Student: How does a nanobody grip a patch where nonpolar side chains lie between acidic and basic ones? Our target is a DNA-binding protein from Alphaproteobacteria.

Target sequence: MTRSEKAKQVRARLRAAGVQIKEVALELGVESSLVYGVLSGRLKGARGDSRRVAVRLGLVEERPLAERMSEALGRA

Starting nanobody: QVQLQESGGGLEQAGDSLRLSCAASGLTFGLNGMGWFRQAPGKEREFVAYINLNSGTTYYTNSVKGRFTISRDNAKNTVYLQMNSLKPEDTAVYYCARGRGILSFLLQSPELYWGQGTQVTVSS

Modelled complex:
Amino acid sequence: MTRSEKAKQVRARLRAAGVQIKEVALELGVESSLVYGVLSGRLKGARGDSRRVAVRLGLVEERPLAERMSEALGRA
Amino acid sequence: QVQLQESGGGLEQAGDSLRLSCAASGLTFGLNGMGWFRQAPGKEREFVAYINLNSGTTYYTNSVKGRFTISRDNAKNTVYLQMNSLKPEDTAVYYCARGRGILSFLLQSPELYWGQGTQVTVSS
């Protein structure tokens, strides 16, 4: 499933339950404009809060901690 | 660890009412959302209703608005789903869930705790 398809699914679930973007933003501790930007694709979610929001919305996968630690140790 | 126990499922006729209960136990700190999902045969599990245990704010999927009411009794660590004007399409296994908030519910986050489910069957 593409990121665009995932974002469409998230928006559909929010609409079906009557949940507003401002309520999502409040739960995530960010401004509504950031959530809108991530869902629209205007913000790619590469770093910082936009990445955290993209991961929490299921648009971008976070690699498992063990995998990240194994990769880091192998570099050293 | 959180444990959830549903009760109250059964066989009803269309137009009847039924009340489901879900009692929570265990370590519930930070888990302020409770609610219900349902899964009919051959379909994906779908969100039904949610309540914030602190604020009392509720959300419902559109197909149950005006017919179903979620409520809480914090002293008993229990939520209820009052299901009025039942329809055959309400037939499903109903699962209680508990988690951090509404986003966790709508995305069915892996952190959600789930009950074992209770069958509701509505015949015409």

Tutor: It has to cover the nonpolar surface while accommodating the charges. Every structure and binding outcome here is computed, not measured. Numbering is sequential along each chain, not by an antibody scheme.

The starting design is our first baseline. Its CDR3 residues I102, L103, L106 and L107 cover target V19, V24, L28, L14 and L57, with backbone hydrogen bonds to target E27 and R13. Binder Y59, in CDR2, hydrogen-bonds to target E23, while framework F47 and N62 meet target A17 and A16.

Student: Is Y59V+I102V+L107I a better binder than the baseline?

Tutor: No, it is predicted to be poorer. Binder V59 cannot hydrogen-bond to target E23, and V102 no longer rests on target V19, though I107 keeps target L57. The shorter side chains probably cover too little.

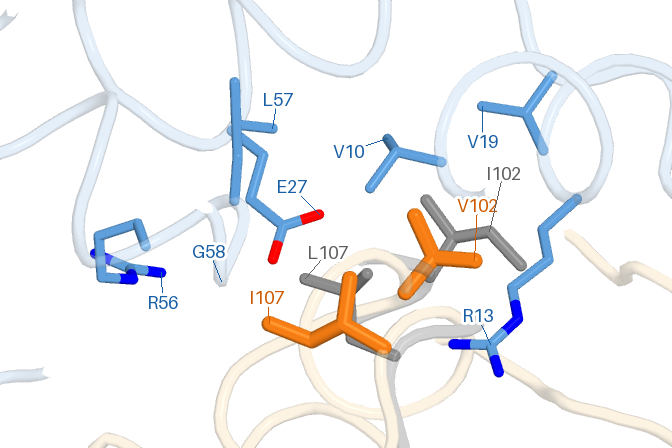
L107I and I102V near target V19, E27 and L57, with old side chains gray, new ones orange and target residues blue. Here and below, any dashes link polar atoms that lie close in one sampled model; only those that persist from model to model count as bonds in the text.

Student: How does binding shift with Y59L+I102F+L107P?

Tutor: Predicted binding falls sharply. No reliable pose emerges, so contacts cannot explain it. Leucine lacks the tyrosine's hydroxyl, and proline may distort CDR3.

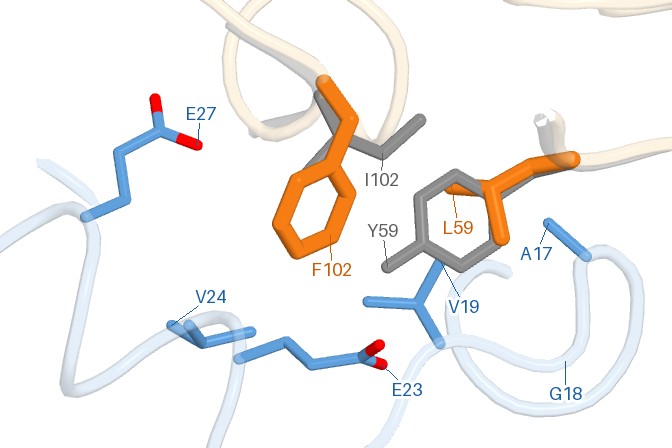
Y59L and I102F, laid onto the earlier pose, near target V19, E23 and E27.

Student: Is S104R+L106I+L107K tolerated without loss of affinity?

Tutor: No, modelled affinity drops. Binder R104 sits near target R56, where like charges probably repel. K107 hydrogen-bonds to that arginine's backbone but leaves target L57, and I106 loses target A17 and V19.

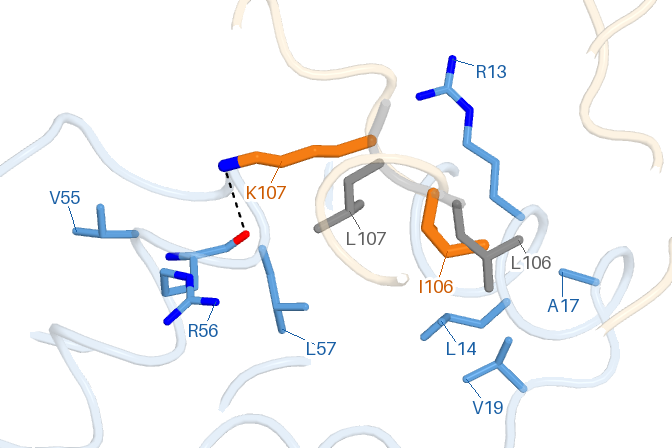
L106I and L107K near target R13, L14, R56 and L57.

Student: Does Y59R+G101R+L107D beat the baseline?

Tutor: No, it is expected to bind far more weakly. Its placement is uncertain, but charges replacing the binder residues that cover target V19 and L57 could be costly to bury.

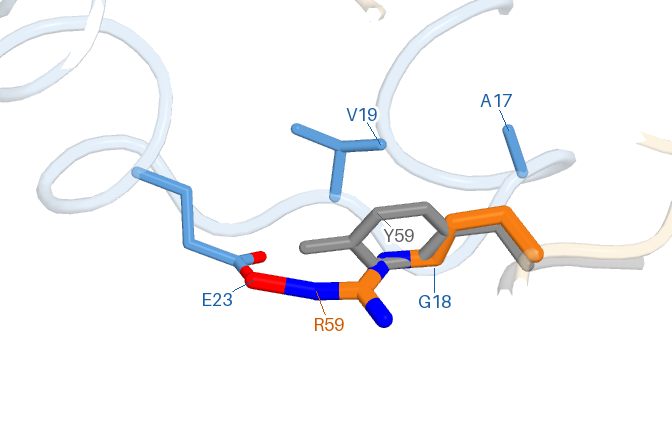
Y59R near target A17, G18, V19 and E23.

Student: Which way does G101S+L106F move binding?

Tutor: Steeply downward in the prediction, with no dependable pose. Binder G101 only grazed target E27, while L106 nestled against target L14, A17 and V19. A ring may fit poorly there, or the loop may need glycine's flexibility.

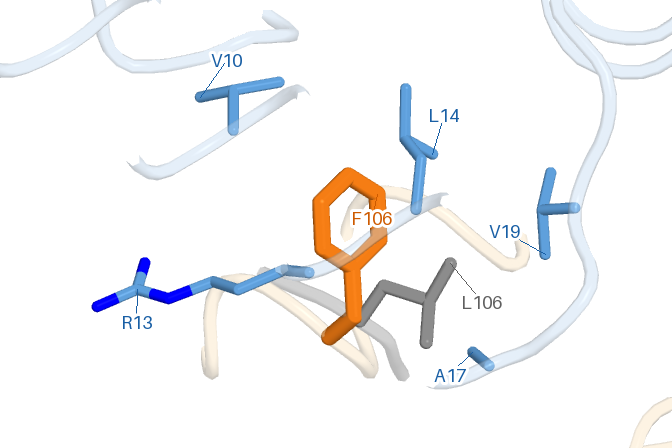
L106F near target R13, L14, A17 and V19.

Student: Does affinity hold with Y59L+I102F+L103V?

Tutor: No, predicted affinity declines. Binder F102 spreads onto target E23, V24 and E27, but L59 loses the E23 hydrogen bond and V103 no longer reaches target L57. Binder L106 also loses target L14 and its bond to R13. The ring's extra coverage apparently cannot compensate.

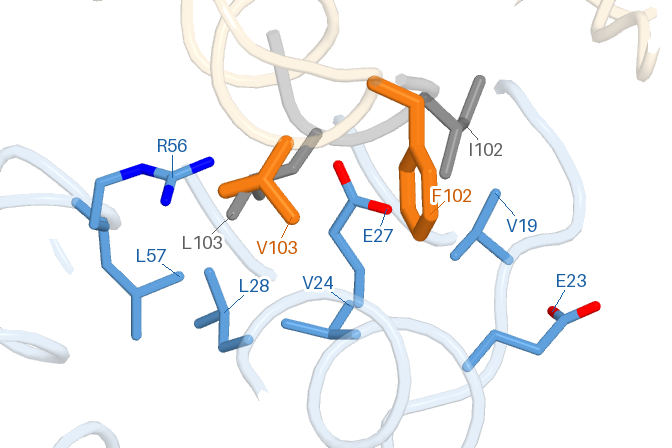
L103V and I102F near target V19, V24, E27 and L57.

Student: Is L103P+L106Y the better binder?

Tutor: No, it is modelled as much poorer, without a trustworthy pose. Proline has no backbone NH, which could cost binder position 103 its hydrogen bond to target E27, and tyrosine may crowd target L14.

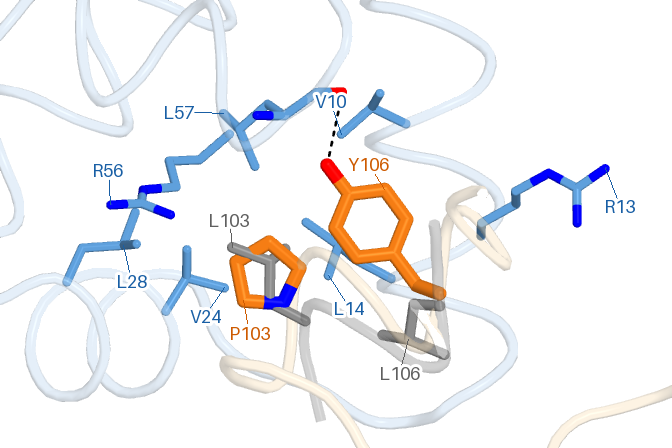
L103P and L106Y near target L14, V24, L28 and L57.

Student: What happens to binding with Y59M+I102Y?

Tutor: It is predicted to plunge, and the pose is too uncertain to say why. Both binder positions lay against target V19, and methionine is a poor stand-in for tyrosine's hydrogen bond to target E23.

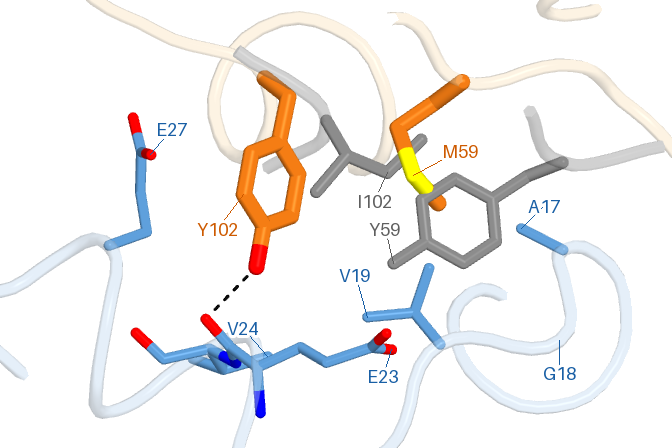
I102Y and Y59M near target V19, E23 and E27.

Student: Is S104N+Q108N tolerated?

Tutor: Yes, and predicted affinity even improves, so this becomes the baseline. Binder position 104 goes from brushing target E27 to brushing R56, position 108 still has no stable contact, and L107 gains target R13. These small changes do not clearly explain the gain.

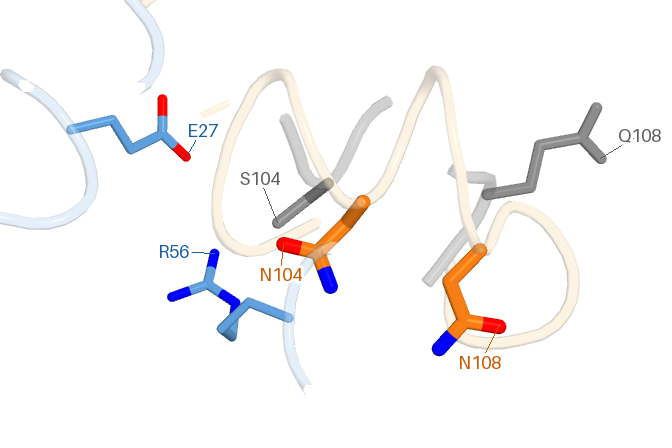
S104N and Q108N near target E27 and R56.

Student: Does G30S+N104D+P110S outdo that baseline?

Tutor: Yes, it is the better binder in the prediction, and all its mutations carry forward. Binder D104 forms a salt bridge with target R56, which asparagine only skimmed. Charge pairing plausibly helps, although S30 in CDR1 and S110, both without lasting target contact, could contribute indirectly.

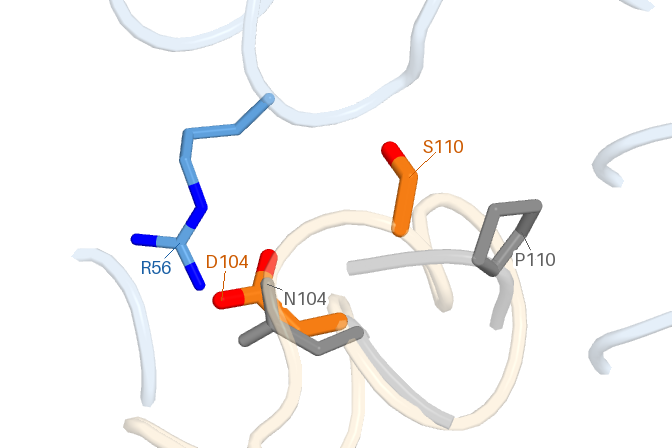
N104D and P110S, shown with target R56.

Student: How does binding respond to F29S+L107V+N108L?

Tutor: Computed binding shifts upward, making this the baseline. Binder L108 now lies against target R56, presumably along the arginine's nonpolar stem. V107 keeps target V10 and L57 but releases R13, and S29 makes no regular contact. The D104 salt bridge disappears, so it seems dispensable here.

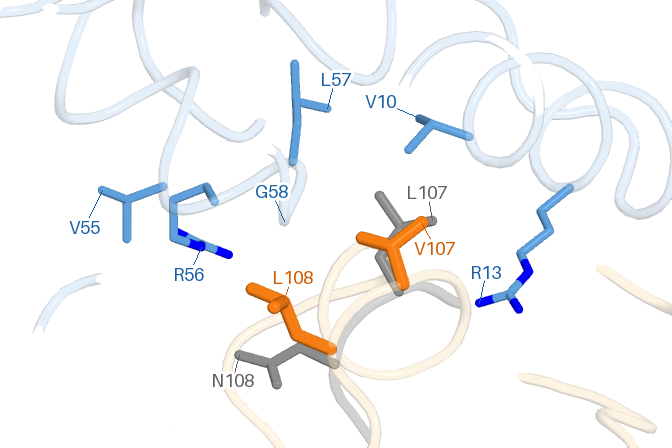
L107V and N108L near target V10, R13, R56 and L57.

Student: Does affinity survive R100K+L106I?

Tutor: No, the predicted loss is large. Binder R100 leaned on target R56 despite their like charges, whereas K100 has no persistent contact. I106 loses target A17, and L108 leaves R56. The D104 salt bridge returns without rescuing the variant, suggesting that close packing matters more.

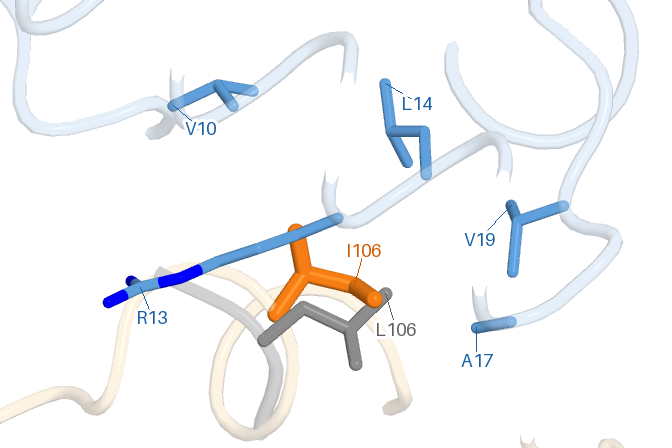
L106I near target R13, L14 and A17.

Student: Is D104R+V107P+L108I better than the baseline?

Tutor: No, it is expected to be far poorer, and no convincing pose appears. Arginine could repel target R56, and proline might bend the loop away from target V10 and L57.

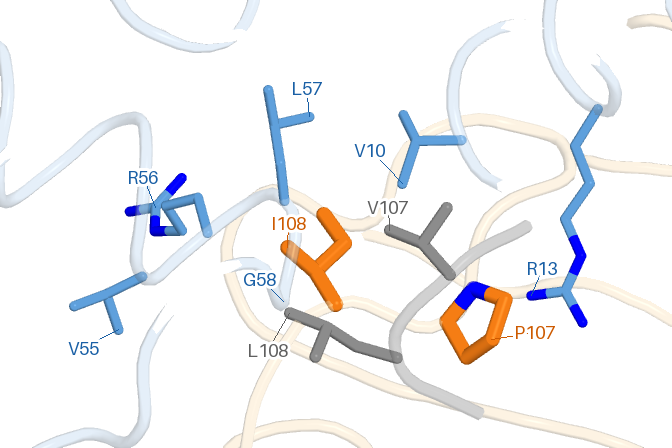
L108I and V107P near target V10, R56 and L57.

Student: Does binding shift with G33A+L108N+S109P?

Tutor: It shifts downward in the model. Binder N108 trades leucine's packing against target R56 for a hydrogen bond to its backbone, and F47 loses target A17. The trade looks unfavorable, though A33 and P109, neither in steady contact, might alter loop shape.

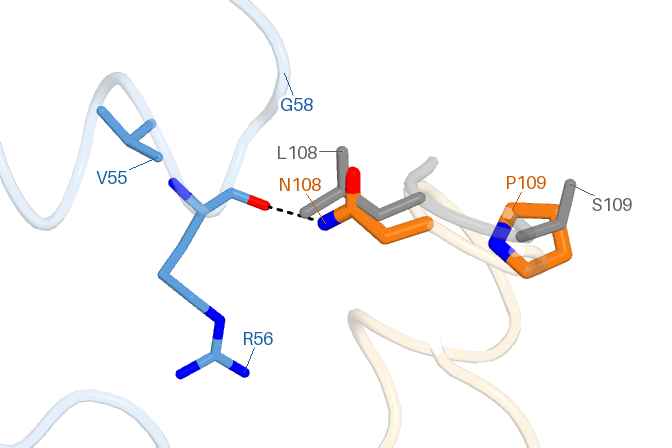
L108N and S109P near target V55, R56 and G58.

Student: Is L103F+D104Y+L106F tolerated?

Tutor: No, predicted affinity falls heavily, with no reliable pose to inspect. The binder's leucines fitted against target V24, L28 and L14, and aromatic rings may be too bulky there.

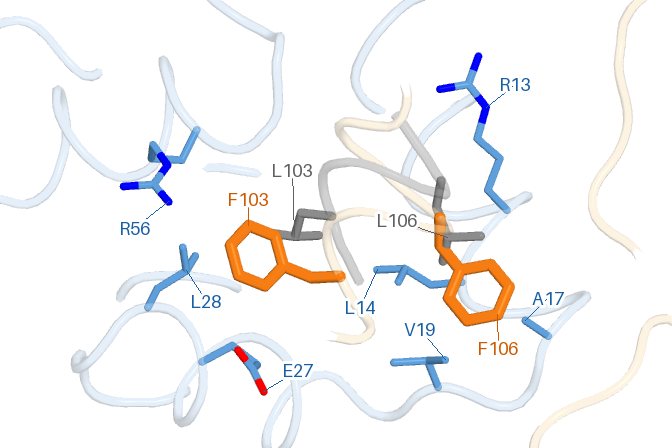
L103F and L106F near target R13, L14, L28 and R56.

Student: Is R100Q+L103V+L106F a stronger binder than the baseline?

Tutor: No, it is predicted to be much weaker. Binder Q100 scarcely reaches target R56, and L108 leaves it. V103 gains a backbone hydrogen bond to target E27 but loses V24 and L57. F106 reaches target V19 but gives up the bond to R13. Extra packing by binder I102 apparently cannot offset this.

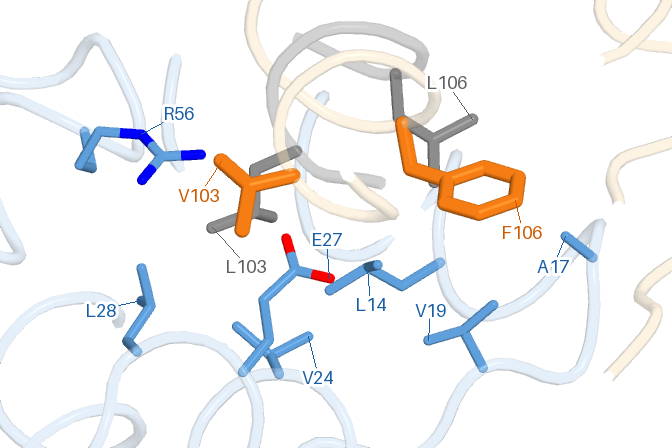
L103V and L106F near target L14, V19, V24 and L28.

Student: Which design comes out best overall?

Tutor: The one carrying F29S+G30S+S104D+L107V+Q108L+P110S. It has a confidently modelled interface and is predicted to bind far better than the start.

Final sequence: QVQLQESGGGLEQAGDSLRLSCAASGLTSSLNGMGWFRQAPGKEREFVAYINLNSGTTYYTNSVKGRFTISRDNAKNTVYLQMNSLKPEDTAVYYCARGRGILDFLVLSSELYWGQGTQVTVSS

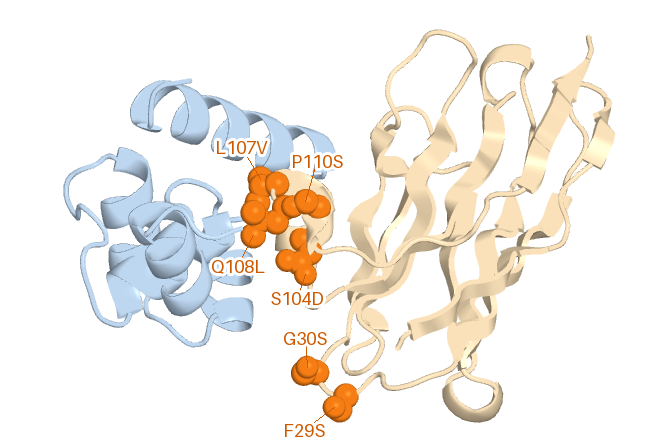
The final complex, target pale blue and binder pale orange, with side chains that differ from the start as orange spheres.

Student: So what does this target want from a binder?

Tutor: The predictions favor an aliphatic CDR3 face: L103 against target V24, L28 and L57, L106 against R13, L14 and A17, and V107 against V10 and L57. Backbone hydrogen bonds from binder I102 to target E27 and from L106 to R13 secure it. Alongside, they favor tyrosine at binder position 59 for target V19 and E23, with F47 on target A17.

Around target R56, they favor packing by binder L108 and R100, with aspartate at 104 even though its salt bridge comes and goes. They disfavor replacing Y59 or L106, shortening L103, rings at 102 or 103, arginine at 104, charges at 107, and proline at 103 or 107. Mutations always came in groups, so each single preference remains an inference.